# Editing a nanobody against a PilZ domain protein

The target is a PilZ domain-containing protein from Sphingomonadales, and the sequence used here may cover just one domain of it.

Target sequence: MPNSVFANLDHVMRSRDPSVEQRRAKRHLVDLVSHVTARGQTHGVRVINISALGLMCRSDESLLTGERITIWLPVVKDYAAEIRWAENGRVGMEFLTPVSPRLYDAMMALIPPRQTAW

The binding site spans several strands and the loops beside them. The strands present M56 and W85 among polar and charged residues such as N49, S51, E87 and R90. The loops add a basic stretch from R24 to R27, along with L29 and R114.

Starting nanobody: QVQLVESGGGLVQAGDSLRLSCAASGRTLSRYDMAWFRQAPGKEREFVAAISLNGGTTYYADSVRGRFTISKDNAKNTVNLRMNSLKSEDTAIYYCAAIPYFPGDVGPDPDDFLYWGQGTQVTVSS

This is the structural model for those sequences.
Amino acid sequence: MPNSVFANLDHVMRSRDPSVEQRRAKRHLVDLVSHVTARGQTHGVRVINISALGLMCRSDESLLTGERITIWLPVVKDYAAEIRWAENGRVGMEFLTPVSPRLYDAMMALIPPRQTAW
Amino acid sequence: QVQLVESGGGLVQAGDSLRLSCAASGRTLSRYDMAWFRQAPGKEREFVAAISLNGGTTYYADSVRGRFTISKDNAKNTVNLRMNSLKSEDTAIYYCAAIPYFPGDVGPDPDDFLYWGQGTQVTVSS
Repeated sequence: MPNSVFANLDHVMRSRDPSVEQRRAKRHLVDLVSHVTARGQTHGVRVINISALGLMCRSDESLLTGERITIWLPVVKDYAAEIRWAENGRVGMEFLTPVSPRLYDAMMALIPPRQTAW
Repeated sequence: QVQLVESGGGLVQAGDSLRLSCAASGRTLSRYDMAWFRQAPGKEREFVAAISLNGGTTYYADSVRGRFTISKDNAKNTVNLRMNSLKSEDTAIYYCAAIPYFPGDVGPDPDDFLYWGQGTQVTVSS
């Protein structure tokens, strides 16, 4: 008996592999003061751009590449992410689970857009 | 960590072609999205083009789409901008910029980019 339901679920789980850097989603420029919890400690960050797959923020604290953390975001609350890079006071992270389109739209309605720079 | 040096600027006539190059040192560009920005006198720095870390996706400002081509040579650690059908409005200092990968398209805001070159002047006379 083919187990197509189980095969489909397995496929969906494998398709969330974070190594697929070709996974690109529309990026939005934002200005959200928030916080990250890493190793039981919480510190402030400023989110400067975001997509359904991850975000970039400014941070004064050192975060380590590969470190799993939570970041607070409207609607989804403490959301799990993995640090992809941290350089020159900026940090890029990828969400462990992409934010669904419906939740992303709801979240973006509450996140301040970035004012025109300059 | 990453040093970027642009070259290839100069004075050309409208309708001419020109090729800018951005050489990187310190780190390989295979882990960076790359972009070109430009700034004309009295204007804000504006996005021109961007290319993903693996070279598979390119982005262009509407003002240059169809005329400019961005490319990336990770083996030579360079990013290039071929500029065809140049117009006087393309006159500007052109800057190369880099940002480490994250899972989103490359955006037009210069504040997102970590590393910048010194710029190269392109002047297009009529």

The nanobody reached this site mostly through CDR3, with help from CDR1 and CDR2. Residues are numbered sequentially along each chain, without an antibody numbering scheme. Every structure and binding outcome here was computed, not measured. Each variant was made from, and compared with, the best design so far, called the parent.

## Y101P

The CDR3 substitution Y101P was predicted to bind worse, so the starting design remained the parent. Y101 had rested against the target's R24 and made a backbone hydrogen bond to its W85. With proline there, no reliable pose emerged. Proline removes both the aromatic ring and the backbone NH, and it restricts the loop's shape, any of which could have contributed.

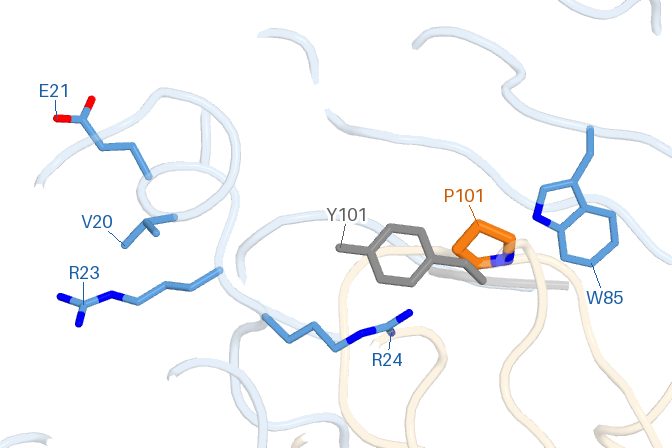
Y101P near the target's R24 and W85, with the old side chain in gray, the new one in orange and target residues in blue. In every panel, a dashed line is a polar contact in that particular model; the discussion ignores those that don't recur across predictions.

## Y101W

Y101W, at the same position, was predicted to bind better. Tryptophan kept the backbone hydrogen bond to the target's W85 and traded the contact with R24 for packing against R84, W85, M93 and E94. Its larger ring probably covers this patch well, since even arginine and glutamate offer nonpolar stems to lie against. Some contacts elsewhere disappeared, including the hydrogen bond from the binder's Y32 to the target's E87. This variant became the parent.

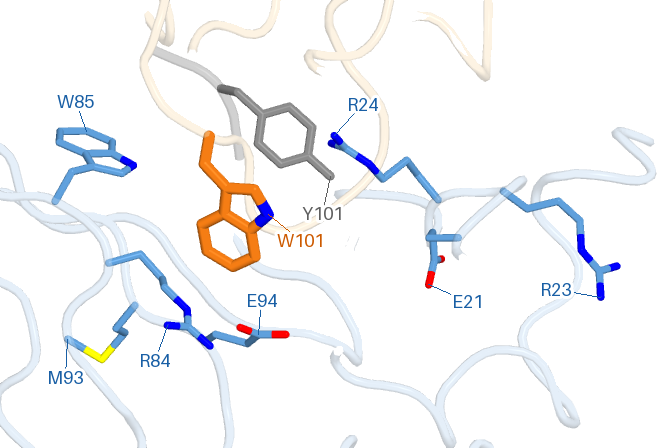
Y101W with the target's R24, R84, W85, M93 and E94.

## D112K

With D112K in CDR3, predicted affinity was far lower, and the substitution was dropped. D112 had formed a salt bridge with the target's R27 and a hydrogen bond to its N49. Lysine lost both, and although it packed against the target's R27 and M56, it brought a positive charge close to that arginine. The pose shifted. Turning attraction into repulsion is the likely cause.

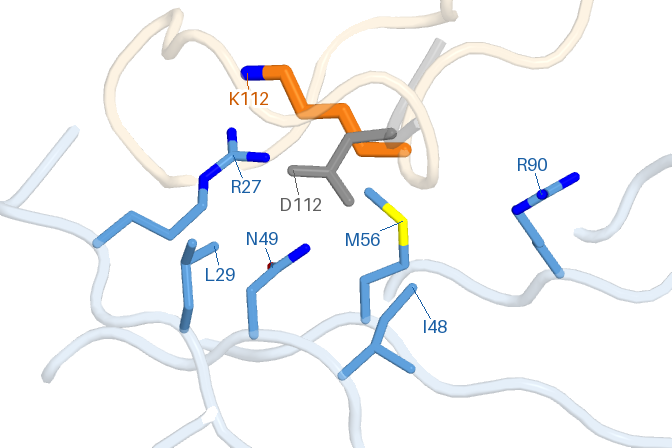
D112K beside the target's R27, N49 and M56.

## S52D, N54F, G104D and D109A

This variant paired S52D and N54F in CDR2 with G104D and D109A in CDR3. It was much less likely to bind, by the model, and was set aside.

The CDR2 residues had only grazed the target, and their replacements found no stable contact. A109 still lay against the target's L29. G104 had made a backbone hydrogen bond to the target's R24, whereas D104 packed against R24 and A25 and bonded to the A25 backbone. The nanobody shifted, and its P103 lost a backbone hydrogen bond to the target's S51. The loop may need glycine's flexibility at 104, but that substitution was not tested alone.

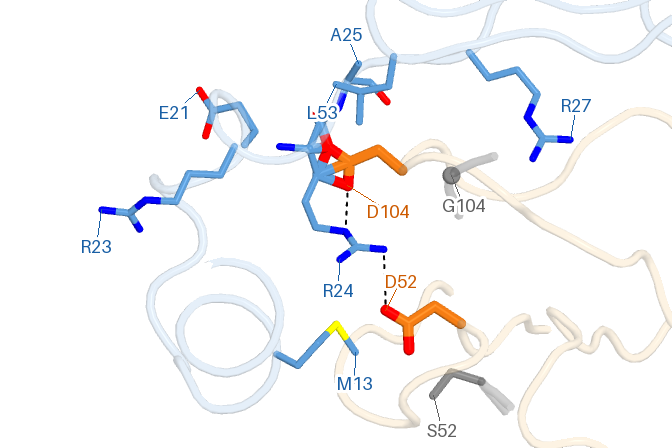
G104D and S52D near the target's E21, R24, A25 and R27.

## I99F, P103L, D105E and D109G

Together, the CDR3 substitutions I99F, P103L, D105E and D109G underperformed badly in silico, and none was kept. In the parent, I99 lay against the target's M56 and W85, while P103 nestled among its R27, G54, L55 and M56. D105 used its backbone to bond to the target's A25 and R27, and D109 touched L29. The variant could not be placed with confidence. Larger side chains at 99 and 103 may have crowded the interface, though the cause cannot be assigned to any one change.

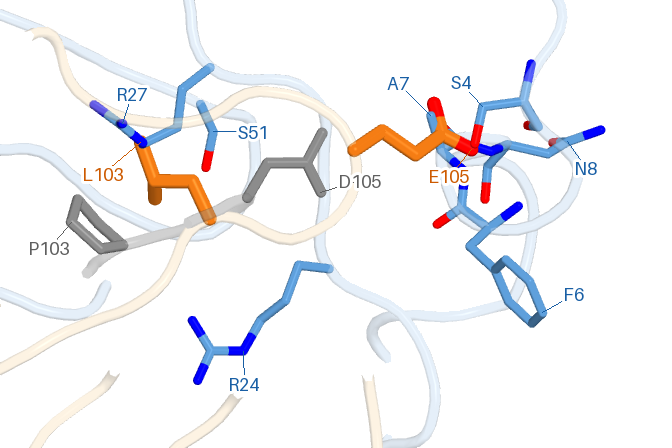
P103L and D105E overlaid on the parent's pose, near the target's R24, R27 and S51.

## P103S

On its own, P103S was predicted to bind far more weakly, so proline stayed. Serine gave up proline's packing and its backbone hydrogen bond to the target's S51, touching only the target's L53. The effect spread along CDR3: I99 came off the target's W85, and W101 stopped packing against W85 and M93. Proline probably both fills this spot and holds the loop in a shape that positions its neighbors.

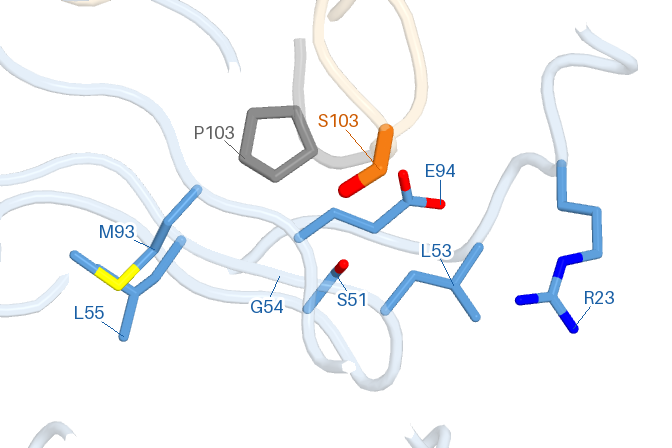
P103S among the target's S51, L53, G54 and L55.

## D111E

The CDR3 substitution D111E outperformed the parent in silico and was carried forward. Glutamate preserved the backbone hydrogen bond to the target's R90 and added packing against W118, at the target's C-terminus. It has the same charge as aspartate and is one methylene longer, so extra reach is a plausible source of the gain.

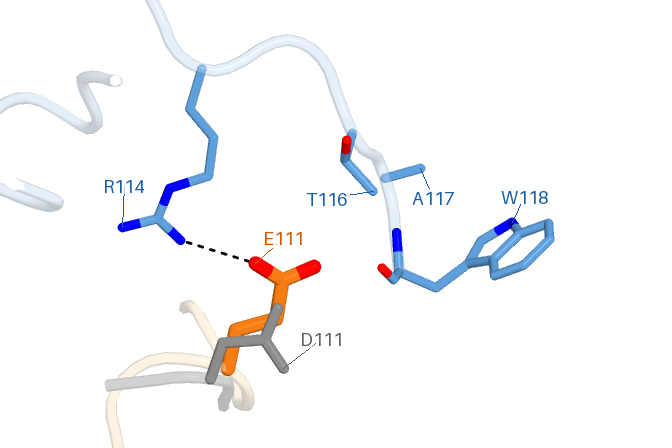
D111E near the target's R114 and W118.

## I99V, F102L, V106L and F113Y

Combining I99V, F102L, V106L and F113Y, all in CDR3, gave higher predicted affinity, and this variant became the parent.

V99 kept its contact with the target's W85, and L102 stayed against the target's R27 while adding a backbone hydrogen bond to R24. Both smaller residues lost contact with M56. Positions 106 and 113 only brushed the target before and after. Elsewhere, the binder's P103 gained packing against the target's N49, and D112 lost a backbone hydrogen bond to R90. Trimming side chains may have let the loop settle better, but the credit belongs to the set.

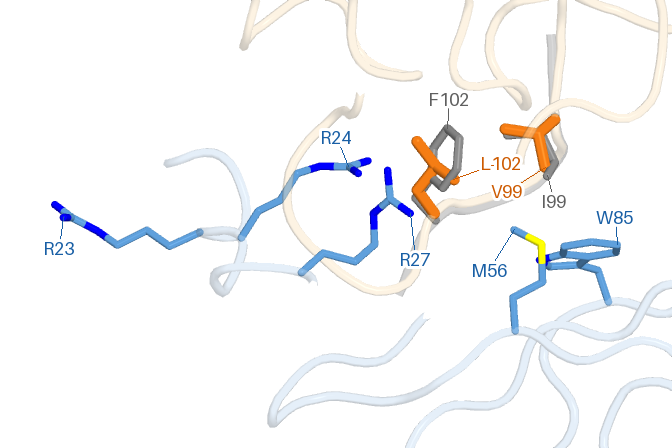
F102L and I99V with the target's R24, R27, M56 and W85.

## G107Q and E111Q

G107Q and E111Q in CDR3 left predicted affinity about the same, and the parent was retained. In this parent, E111 formed salt bridges with the target's R58 and R114. Glutamine lost these but hydrogen-bonded to R114 and kept the backbone bond to R90. Q107 added a backbone hydrogen bond to the target's R27, which glycine had only skimmed. Either a neutral polar residue of the same length is adequate at 111, or gains around 107 offset the lost charge.

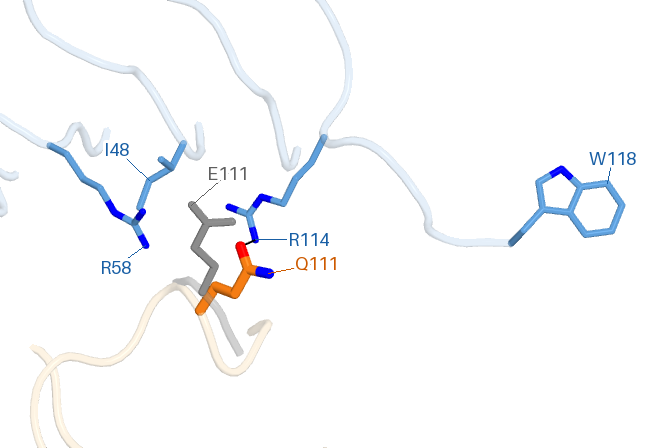
E111Q beside the target's I48, R58, R114 and W118.

## R27S, L53I, T57S and Y115L

This variant carried R27S in the binder's CDR1, L53I and T57S in CDR2, and Y115L in CDR3. It was predicted to bind much worse and was discarded.

The binder's R27 had formed a salt bridge with the target's E87, and Y115 had hydrogen-bonded to the same glutamate. Neither replacement preserved those bonds. S57 lost threonine's hydrogen bonding to the target's E21, while position 53 had made little contact to begin with. The pose moved, breaking the salt bridge between the binder's D33 and the target's R24. Stripping E87 of its partners is a plausible cause, though the CDR2 changes may share the blame.

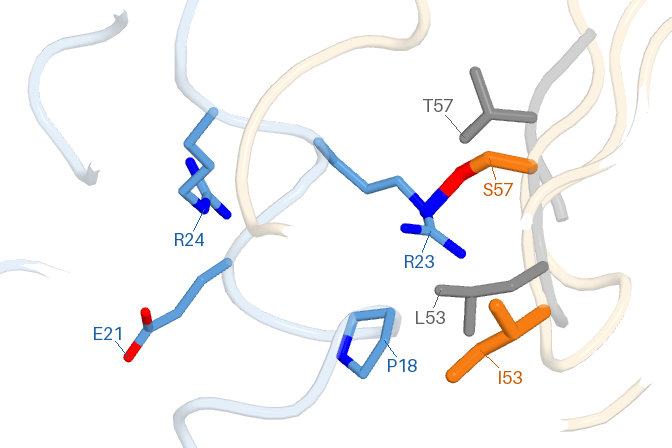
T57S and L53I near the target's P18, E21, R23 and R24.

## P100L and W101Q

By the model, the CDR3 pair P100L and W101Q was far less likely to bind, and neither was adopted. L100 kept proline's contact with the target's W85 and also reached E87. Q101 retained the backbone hydrogen bond to W85 but none of tryptophan's packing against R84, W85, M93 and E94. Alongside the earlier variants at 101, this suggests that a broad aromatic face matters beyond the backbone bond. Losing proline's rigidity at 100 may also have hurt.

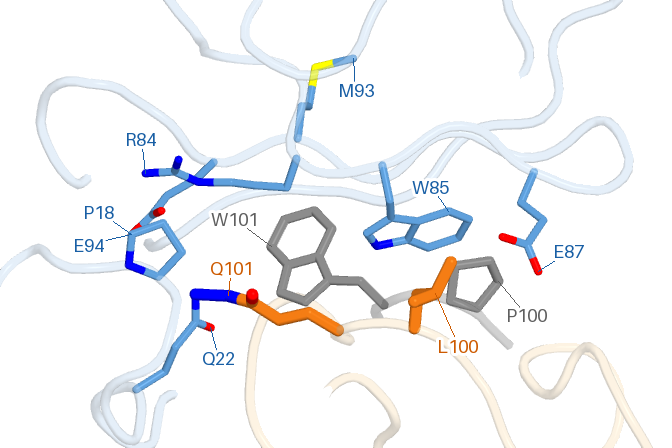
W101Q and P100L with the target's R84, W85, E87, M93 and E94.

## Y32F and P108G

With Y32F in CDR1 and P108G in CDR3, the nanobody was predicted to bind more tightly, and both substitutions were kept. Their own contacts explain little. Y32 had only grazed the target's E87, and F32 made no lasting contact. G108 came just within reach of the target's R27 and L29, where proline had no stable contact.

Nearby, the binder's D105 and G107 gained hydrogen bonds to the target's R27, although L102 lost its backbone bond to R24. Glycine may have freed this part of the loop to fit around the target's R27, but its effect cannot be separated from that of Y32F.

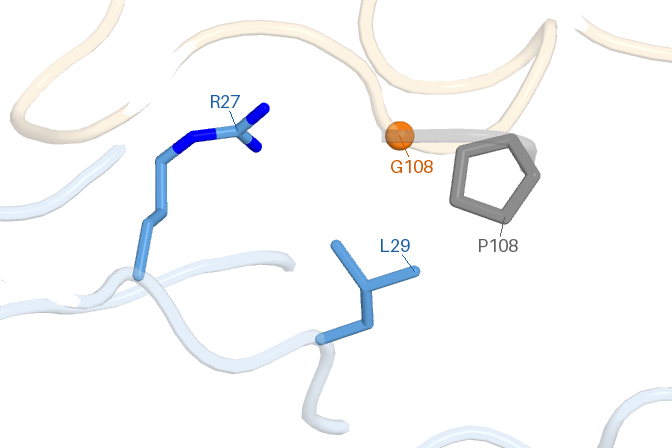
P108G near the target's R27 and L29.

## L114E

The CDR3 substitution L114E gave far lower predicted affinity and was rejected. Leucine had packed against the target's W85, E87 and R90, and the variant yielded no trustworthy pose. Glutamate would put a negative charge against a tryptophan ring and close to E87, a cost that the nearby R90 apparently could not repay.

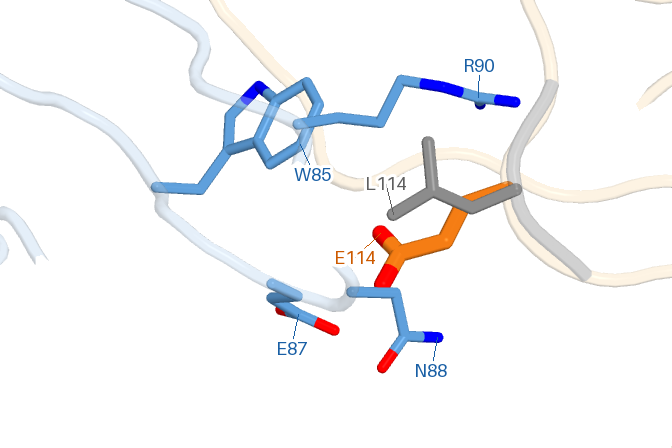
L114E overlaid on the parent's pose, beside the target's W85, E87, N88 and R90.

## G56M and L102Y

G56M in CDR2 with L102Y in CDR3 underperformed in silico, leaving the parent unchanged. Position 56 went from a glancing contact with the target's V20 to no stable contact. L102 had packed only against the target's R27. Tyrosine also reached N49, L55, M56, W85 and G92, and it made hydrogen bonds to N49 and, through the backbone, to R27.

However, the pose shifted, and the binder's W101 lost its packing against the target's W85, M93 and E94. Tyrosine may have gained its contacts at the expense of a more valuable neighbor, although G56M could have contributed too.

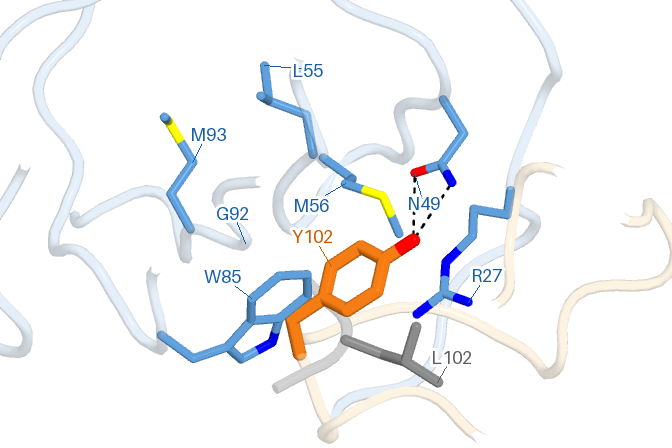
L102Y among the target's R27, N49, L55, M56, W85 and G92.

## L114F

L114F was predicted to bind more weakly, so leucine stayed. Phenylalanine kept the contacts with the target's W85, E87 and R90 and added N88, so lost contacts do not explain the result. Taken with L114E, it suggests that this spot prefers a nonpolar residue of leucine's size and shape.

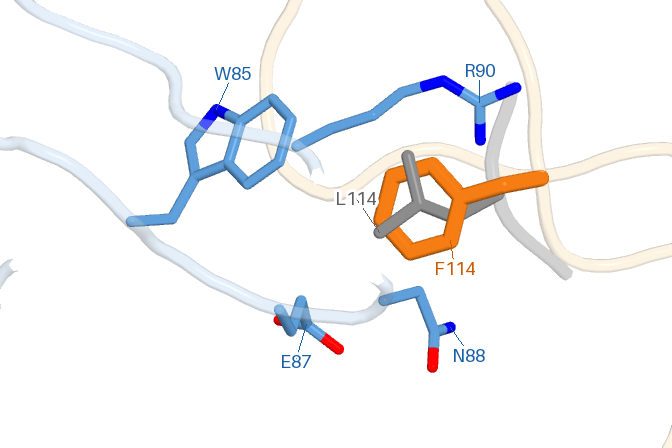
L114F with the target's W85, E87, N88 and R90.

## The resulting design

The best design overall was the variant that introduced Y32F and P108G. It also carried Y101W, D111E, I99V, F102L, V106L and F113Y. It was predicted to bind far better than the starting nanobody, and its interface was modelled with confidence.

Final nanobody: QVQLVESGGGLVQAGDSLRLSCAASGRTLSRFDMAWFRQAPGKEREFVAAISLNGGTTYYADSVRGRFTISKDNAKNTVNLRMNSLKSEDTAIYYCAAVPWLPGDLGGDPEDYLYWGQGTQVTVSS

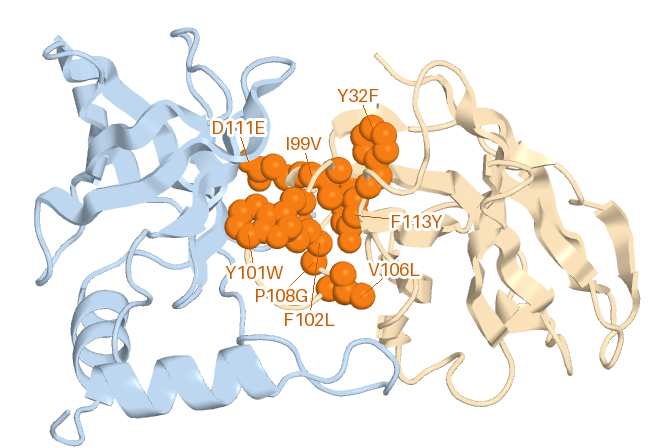
The final complex, with the target in pale blue, the binder in pale orange and side chains that differ from the start as orange spheres.

## What this target wants from a binder

The predictions favor a CDR3 that covers the target's W85 and its surroundings with well-fitted nonpolar side chains. The clearest preferences are tryptophan at binder position 101, proline at 103 and leucine at 114. V99, P100 and L102 complete that surface, though they were changed only in combination with other positions.

They also favor polar partners for the target's charged residues. Aspartate at binder position 112 pairs with the target's R27 and R114. At 111, glutamate reaches R58 and R114 and is preferred over aspartate, while glutamine may suffice. The binder's G104, D105 and G107 follow the target's R24 to R27 stretch through backbone hydrogen bonds, possibly helped by glycine at 108. At the edges, the binder's D33 meets the target's R24, and its R27 and Y115 engage E87.

The predictions argue against a positive charge at 112, an acid or a larger ring at 114, serine at 103 and giving up the aromatic ring at 101. Extra contacts did not reliably raise predicted affinity, and several poorer variants made new ones while loosening W101. A substitution is best judged by what happens to the whole loop.